The target here is a WG repeat-containing protein from Phyllobacteriaceae, possibly a single domain of it, and the binder is a 65-residue miniprotein. All structures and binding effects described below are computed predictions; none has been measured.

The target, numbered from its first residue: MLTALLMSLLLAQAGDTNVAPLADTYPLPCTYWSERDLETVEHCAAQTADGYSIAPAILADLSYTDDLATITFPGHQWFYRHRNGRLVEVLTYDNGPDAFAEGLARGRIGDDLVYIDHDLDVKISAPYTFGFPFENGRADVCTGCVSKPVGNGEYSYMAGGLWGVIDKQGREIVKLAPLPEQGEKPAKP

The starting binder, numbered the same way: MERRPIPVALFKGNKTILVKVEEVDEDGGIFKYRLKTKKGSTTLEVRPFPETEENIKKIIAALEK

Here is the predicted structure of the unmutated complex.
Amino acid sequence: MLTALLMSLLLAQAGDTNVAPLADTYPLPCTYWSERDLETVEHCAAQTADGYSIAPAILADLSYTDDLATITFPGHQWFYRHRNGRLVEVLTYDNGPDAFAEGLARGRIGDDLVYIDHDLDVKISAPYTFGFPFENGRADVCTGCVSKPVGNGEYSYMAGGLWGVIDKQGREIVKLAPLPEQGEKPAKP
Amino acid sequence: MERRPIPVALFKGNKTILVKVEEVDEDGGIFKYRLKTKKGSTTLEVRPFPETEENIKKIIAALEK
């Protein structure tokens, strides 16, 4: 009786538990690059208020390039993971995670767009709902814009809201305002 | 005063398409706009912003050409 219990405990401790995450604790799948291959794991993560809690065995199996790894969840949700322990959701761009443009990438925390640096530190945080990648030190941003489908729903677009332009320090170069009306000019005077 | 380009963000599935619609001034009172894309520039005649779905359909049609 006792000997069988002790052998079961010893076998559980000696098993390869690092590759078999707990299904009850981590019910959600993910996809990531290991050093070996592209991995898809059924028991990767649990939903939290701020995103995902990733199983330690999966975190230990990530392949890092320049201190960053990527993890994807169902529905094409992209996250960067940094060796410093940060995990930040990033926007999808061109069927992949948002790349760094002029040292900043577009992240998401809750409903807010943020701009993060390569350490995944939040550099610009305001109640923006969408924003462009930085180009020539500037980015178009909006608050209150929403995604709306067009026609049969194959496309959608960011509609409405207040739009402006920020610099890489988050200063408003153009104040957020409704997009300007563009009307016909009067006939020639 | 030049008007700043109008930012347009489109989504097709998991693909994001970011363009700016630049005003091209014309004599005689109708504004036209230049759409800059990865493929180059195309001139559009659009209705006043803020956007109607009709303007977005014109932009999509230009992108698909």

In the predicted complex, the binder lays its first strand along the target. Binder Ala9 and Phe11 form backbone hydrogen bonds with target Met158 and Ser156, while the Phe11 ring rests against Phe130, Tyr157 and Met158. On the second strand, Leu18 sits among target Tyr93, Phe130, Phe132 and Pro133, and Lys20 forms a salt bridge with Asp140. The binder's helix covers the loop around target Val150, with Ile56 against Val150 and Tyr157. Each candidate below edits the best design so far, called the reference.

Is binding lost with proline 7 to alanine, lysine 20 to serine, aspartate 25 to alanine and tyrosine 33 to methionine? Yes, predicted binding declines sharply, and the reference stays. In the reference, Pro7 touches target Phe132, Asp140, Trp163 and Leu179, and Lys20 pairs with Asp140; Asp25 and Tyr33 have no steady contact. The candidate has no reliable predicted placement, so its new contacts can't be read. A likely factor is that serine has no charge to pair with Asp140.

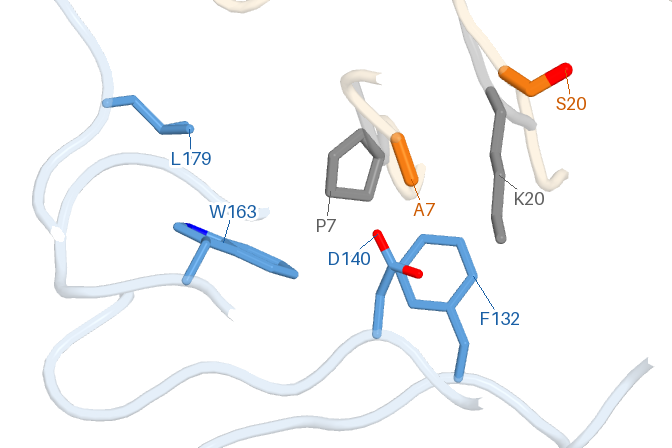
Proline 7 to alanine and lysine 20 to serine, near target Phe132, Asp140, Trp163 and Leu179; the old side chains are gray, the new ones orange and the target's residues blue. Only one of the repeated predictions is pictured each time, with dashes for its possible hydrogen bonds; the text counts only contacts that most of the models share.

Had the designers chosen isoleucine 17 to leucine and glutamate 53 to lysine, would the binder be expected to hold the target more firmly? No, less firmly, so the reference stays. Residue 17 only grazes target Tyr155 either way. At the start of the helix, Glu53 rests on Val150 and its side chain hydrogen-bonds to the backbone of Gly151. Lys53 loses that bond and has only slight contact with Pro149 and Val150. The lost hydrogen bond may explain the drop, though the two edits come together.

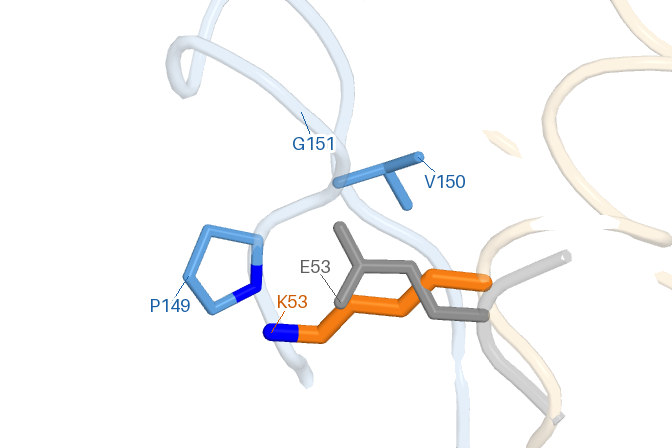
Glutamate 53 to lysine, near target Pro149, Val150 and Gly151.

Does leucine 10 to threonine, together with valine 19 to leucine, reduce the binder's predicted affinity for the target? Yes, affinity seems to decrease greatly, and the reference stays. Leu10, on the first strand, lies against target Tyr157, while Val19 makes only light contact with Phe132. With no dependable position predicted for the candidate, the new contacts are unknown. Threonine is smaller and more polar than leucine, which perhaps suits the Tyr157 surface less well.

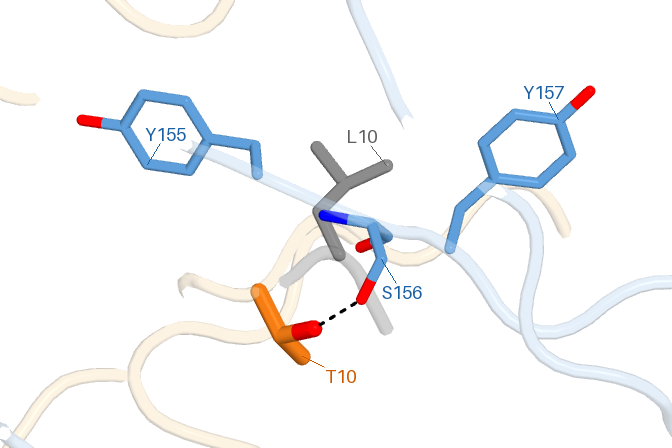
Leucine 10 to threonine, near target Tyr155, Ser156 and Tyr157.

Does predicted binding survive arginine 3 to glutamate, phenylalanine 11 to valine, isoleucine 56 to leucine and glutamate 64 to isoleucine intact? No, it weakens greatly, and the reference stays. Before the edits, Arg3 lightly touches target Glu181, Phe11 covers Phe130, Tyr157 and Met158, Ile56 meets Val150 and Tyr157, and Glu64 hydrogen-bonds to Tyr155. The candidate's pose is too uncertain to show what replaces these contacts. Valine has no aromatic ring and is much smaller than phenylalanine, a plausible part of the loss, but four edits share the result.

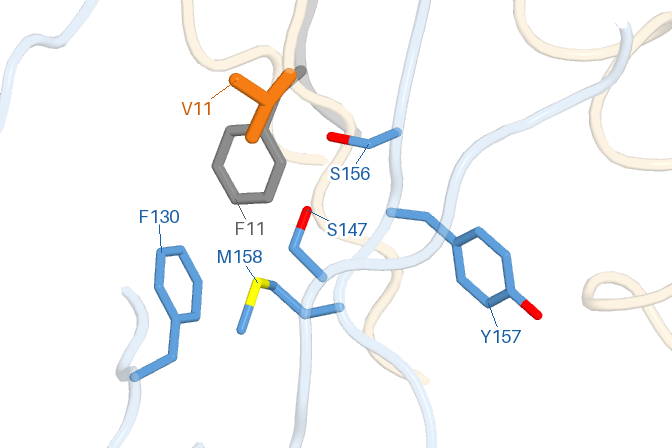
Phenylalanine 11 to valine, near target Phe130, Ser147, Ser156, Tyr157 and Met158.

Would aspartate 25 to alanine and proline 48 to asparagine be a gain or a loss for predicted binding to the target? A gain, and both edits carry forward into the reference. Residue 25 has no steady target contact before or after. Pro48, in a loop, touches target Gln182, and Asn48 does not. Nearby, Phe49 now reaches Gln182 and Lys38 gains contact with Tyr93, while Leu10 loses some of its hold on Tyr157. These small shifts don't clearly explain the gain.

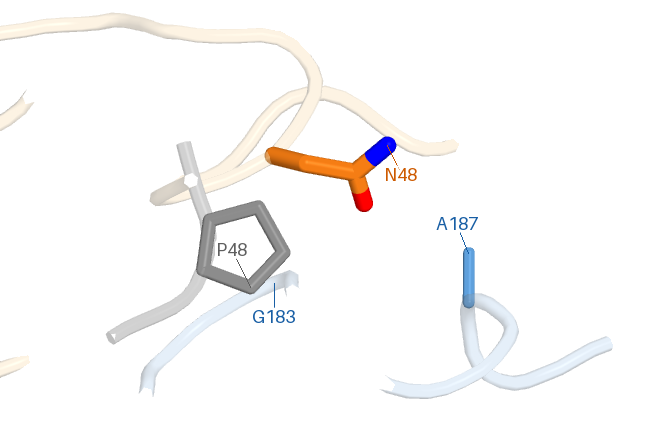
Proline 48 to asparagine, near target Gly183 and Ala187, with the old binder laid onto the new pose.

Is binding lost with asparagine 14 to lysine and phenylalanine 49 to asparagine? It declines, according to the prediction, and the reference stays. Asn14, in the loop between the first two strands, bonds to target His76 and shares a backbone hydrogen bond with Asn95. Lys14 keeps the bond to His76 but loses Asn95. In the other loop, Phe49 gives up its contact with Gln182, and Asn49 hydrogen-bonds to the backbone of Pro180 instead. The missing Asn95 bond may outweigh that new one.

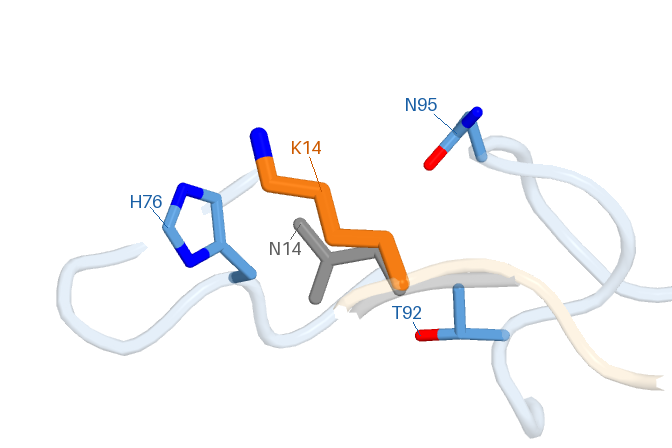
Asparagine 14 to lysine, near target His76, Thr92 and Asn95.

Had the designers chosen arginine 3 to lysine, leucine 44 to isoleucine, asparagine 48 to aspartate and proline 50 to alanine, would the binder be expected to hold the target more firmly? No, about as firmly as before, and the reference stays. Lys3 gains a hydrogen bond to the backbone of target Glu184, where Arg3 had no steady contact. Asp48 comes near Glu181, which carries the same negative charge. Residue 44 stays clear of the target, and residue 50 makes only light contact either way. The new bond and the like charges may offset each other.

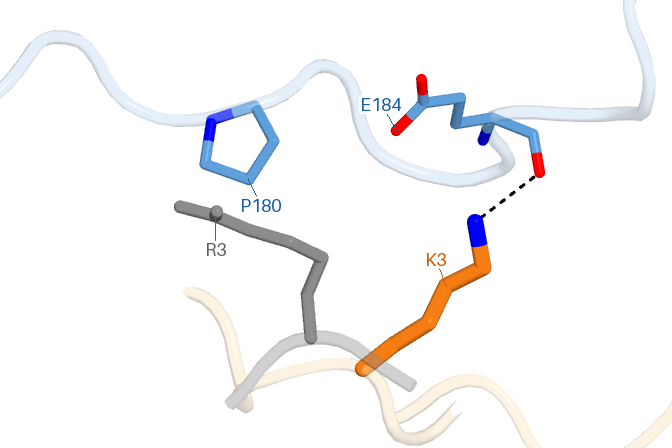
Arginine 3 to lysine, near target Pro180 and Glu184.

Do arginine 3 to lysine and lysine 32 to arginine reduce the binder's predicted affinity? Yes, affinity seems to decrease, and the reference stays. Neither position steadily touches the target before or after, and both edits keep the positive charge. The contacts offer no explanation. The previous candidate also has Lys3 without a predicted drop, so that edit can't simply be blamed.

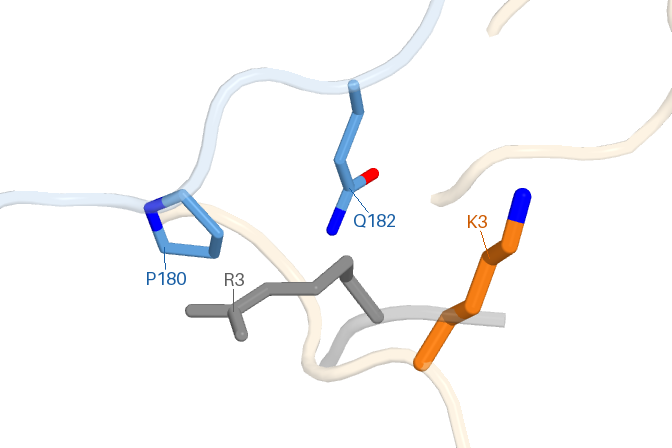
Arginine 3 to lysine, near target Pro180 and Gln182.

Does predicted binding survive isoleucine 6 to leucine and isoleucine 56 to leucine intact? No, it weakens, and the reference stays. Ile6, on the first strand, makes light contact with target Leu179, Pro180 and Gln182; Leu6 settles on Pro180. Leu56 still touches both Val150 and Tyr157, but its helix neighbor Lys57 loses Val150. Leucine and isoleucine are equally greasy but differently shaped, so a poorer fit is possible.

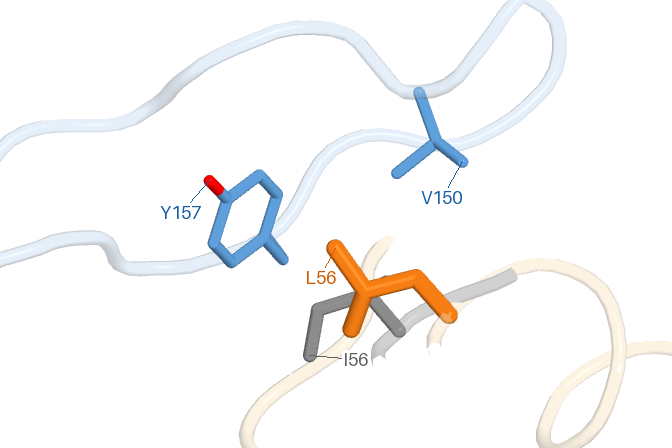
Isoleucine 56 to leucine, near target Val150 and Tyr157.

Would arginine 3 to tyrosine, arginine 4 to asparagine, leucine 18 to isoleucine and glutamate 64 to leucine be a gain or a loss for predicted binding? A loss, and a large one; the reference stays. Tyr3 finds target Pro186, but Asn4 loses Arg4's salt bridge with Asp140 and its contacts with Val165 and Val174. Ile18 no longer touches Phe130, and Leu64 loses the hydrogen bond to Tyr155. Ala9 also loses its backbone bond with Met158. Uncharged asparagine can't replace arginine's salt bridge, a likely contributor among several.

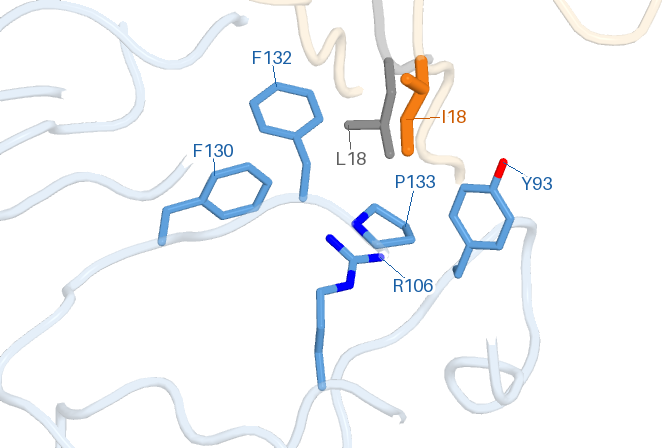
Leucine 18 to isoleucine, near target Tyr93, Arg106, Phe130, Phe132 and Pro133.

Is binding lost with proline 7 to leucine, glutamate 53 to lysine, isoleucine 56 to alanine and glutamate 64 to aspartate? Yes, predicted binding falls steeply, and the reference stays. Pro7 sits among target Phe132, Asp140, Trp163 and Leu179; Glu53 and Glu64 hydrogen-bond to the Gly151 backbone and to Tyr155; Ile56 covers Val150 and Tyr157. The model can't place the candidate securely, so the replacements' contacts remain unknown. Alanine's small side chain probably covers less greasy surface than isoleucine's.

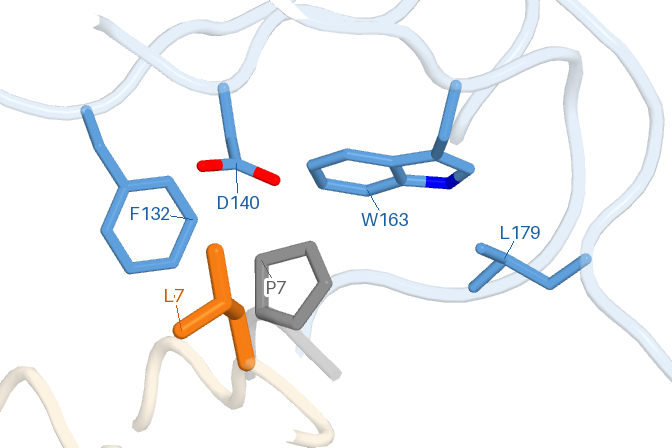
Proline 7 to leucine, near target Phe132, Asp140, Trp163 and Leu179.

Had the designers chosen glutamate 2 to alanine, proline 50 to alanine, glutamate 51 to proline and lysine 57 to leucine, would the binder be expected to hold the target more firmly? Yes, more firmly, and all four edits join the reference. Residue 2 stays free of the target. Ala50 touches Glu181 and Gln182, Pro51 gains Leu179, and Leu57 keeps Val150 while adding Gly151. Phe49 loses Gln182 and Ile60 loses Val150. Greasy leucine plausibly suits Val150 better than charged lysine, but the gain belongs to the group.

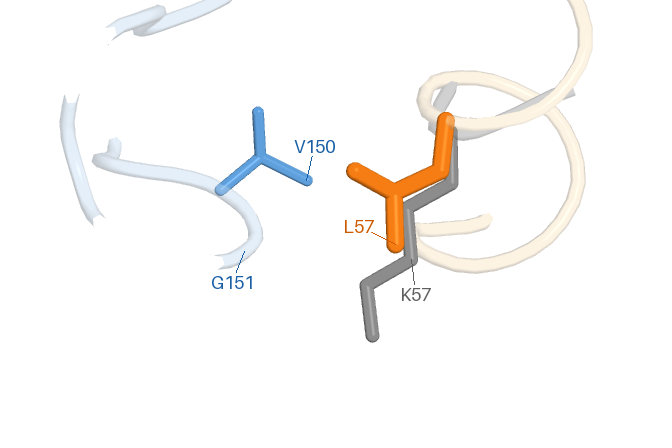
Lysine 57 to leucine, near target Val150 and Gly151.

Do leucine 10 to phenylalanine, lysine 12 to threonine, glycine 13 to threonine and leucine 18 to lysine reduce the binder's predicted affinity? Yes, affinity seems to decrease greatly, and the reference stays. Leu10 and Gly13 have light contacts, Lys12 lies along target Glu154 and Tyr155, and Leu18 sits among Tyr93, Phe130, Phe132 and Pro133. The candidate's predicted position is unreliable, which hides the new contacts. Putting lysine's charge into Leu18's largely greasy surroundings is a likely problem.

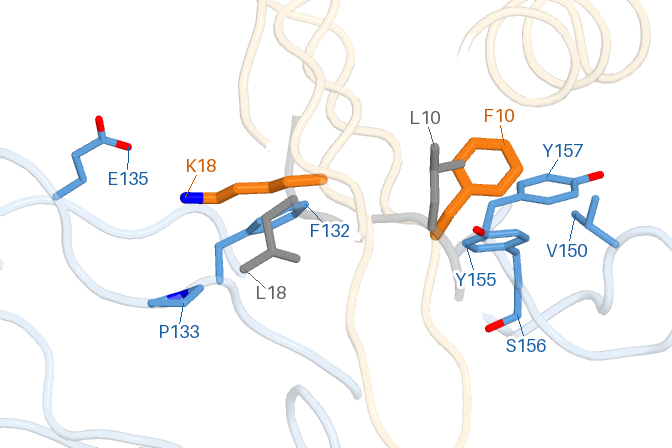
Leucine 18 to lysine and leucine 10 to phenylalanine, near target Phe132, Pro133, Glu135, Val150, Tyr155, Ser156 and Tyr157.

Does predicted binding survive alanine 9 to methionine and phenylalanine 11 to valine intact? No, it weakens greatly, and the reference stays. Met9 keeps Ala9's contacts with target Phe130 and Met158, including the backbone bond to Met158. Val11 keeps its backbone bond with Ser156, but its side chain loses Phe130, Tyr157 and Met158. Valine is probably too small to cover what phenylalanine covers, though the larger Met9 may also matter.

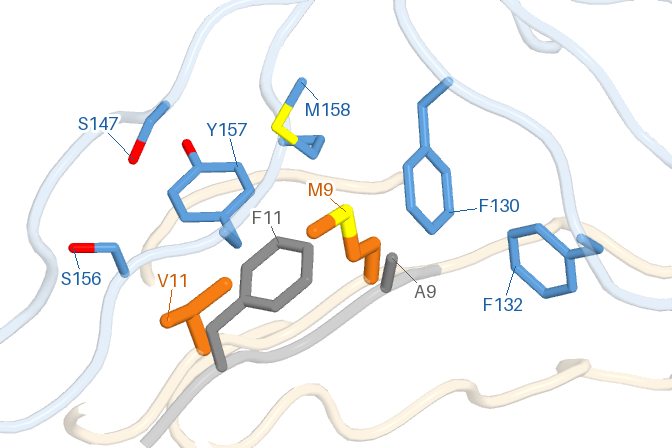
Phenylalanine 11 to valine and alanine 9 to methionine, near target Phe130, Phe132, Ser147, Ser156, Tyr157 and Met158.

Would leucine 10 to isoleucine, phenylalanine 11 to tyrosine, lysine 12 to leucine and isoleucine 56 to valine be a gain or a loss for predicted binding? A loss, and the reference stays. Ile10 rests on target Tyr155. Tyr11 retains Phe130, Met158 and the backbone bond with Ser156, but no longer touches Tyr157. Leu12 and Val56 keep their partners, while Leu18 loses Phe130 and Glu64 loses Tyr155. Leu12 also lacks the positive charge that lysine offers near Glu154, one possible cost.

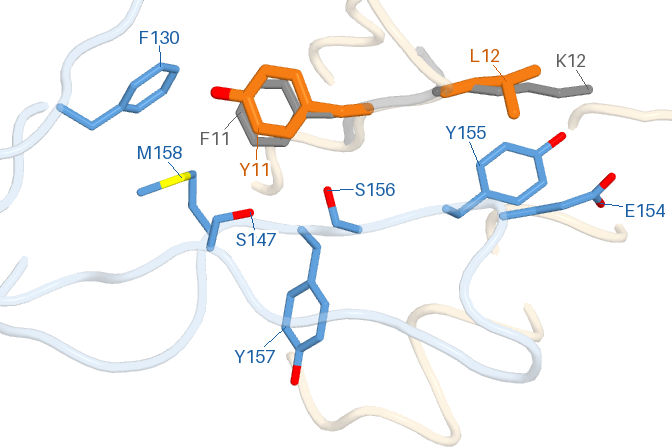
Phenylalanine 11 to tyrosine and lysine 12 to leucine, near target Phe130, Ser147, Glu154, Tyr155, Ser156, Tyr157 and Met158.

Is binding lost with phenylalanine 11 to methionine and glutamate 53 to leucine? Yes, predicted binding drops heavily, and the reference stays. Met11 keeps target Ser156, Tyr157 and Met158 but loses Phe130. Leu53 turns to Tyr157, giving up Val150 and the hydrogen bond to the Gly151 backbone. The whole binder shifts, and Pro51 and Thr52 lose their contacts. Leucine's side chain can't form the hydrogen bond that glutamate's does, which may contribute.

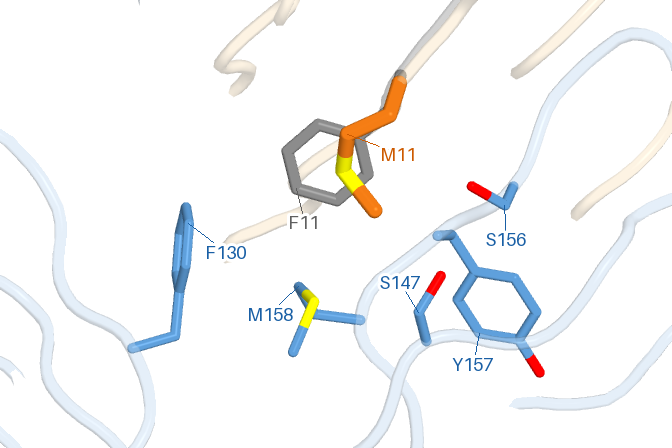
Phenylalanine 11 to methionine, near target Phe130, Ser147, Ser156, Tyr157 and Met158.

Had the designers chosen lysine 12 to arginine, leucine 18 to tyrosine, lysine 38 to tyrosine and isoleucine 60 to aspartate, would the binder be expected to hold the target more firmly? No, far less firmly, and the reference stays. Tyr18 keeps all of Leu18's neighbors and adds a hydrogen bond to target Arg106. But Tyr38 loses the salt bridge with Asp94, Arg12 loses Glu154, and Asp60 has only slight contact with Tyr155. Tyrosine has no positive charge to offer Asp94, a probable part of the loss.

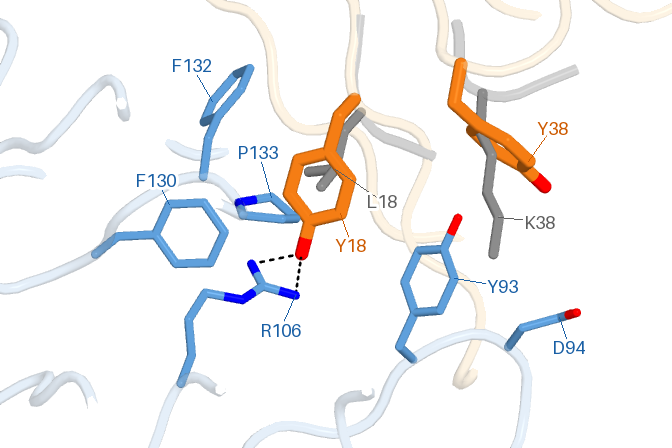
Leucine 18 to tyrosine and lysine 38 to tyrosine, near target Tyr93, Asp94, Arg106, Phe130, Phe132 and Pro133.

The best design overall is therefore the reference carrying alanine at 2, 25 and 50, asparagine at 48, proline at 51 and leucine at 57. It is predicted to bind far better than the starting design.

The final binder: MARRPIPVALFKGNKTILVKVEEVAEDGGIFKYRLKTKKGSTTLEVRNFAPTEENILKIIAALEK

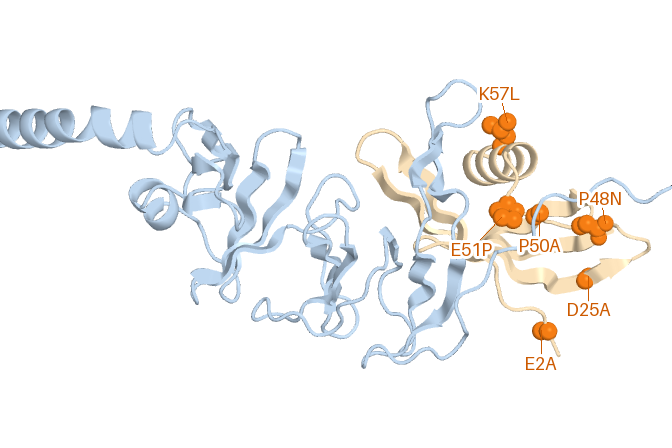
The whole final complex, with the target pale blue, the binder pale orange and the side chains that differ from the start shown as orange spheres.

What does this target want from a binder? The predictions favor a first strand that keeps its backbone bonds to target Ser156 and Met158, with a phenylalanine at 11: valine, tyrosine and methionine all appear in weaker candidates, though never alone. They favor proline at 7, leucine at 18 among the target's aromatic residues, and isoleucine at 56 against Val150 and Tyr157. Leucine at 57 fits the same greasy patch, with support only from a group of edits.

Charge and polarity matter at the edges. The predictions favor lysine at 20 facing Asp140, lysine at 38 facing Asp94, and glutamate at 53 bonding to the Gly151 backbone. What to avoid is removing those partners, shrinking the large greasy side chains, or placing a charge at 18. Because every candidate combines edits, these are leanings for each position, not isolated proofs.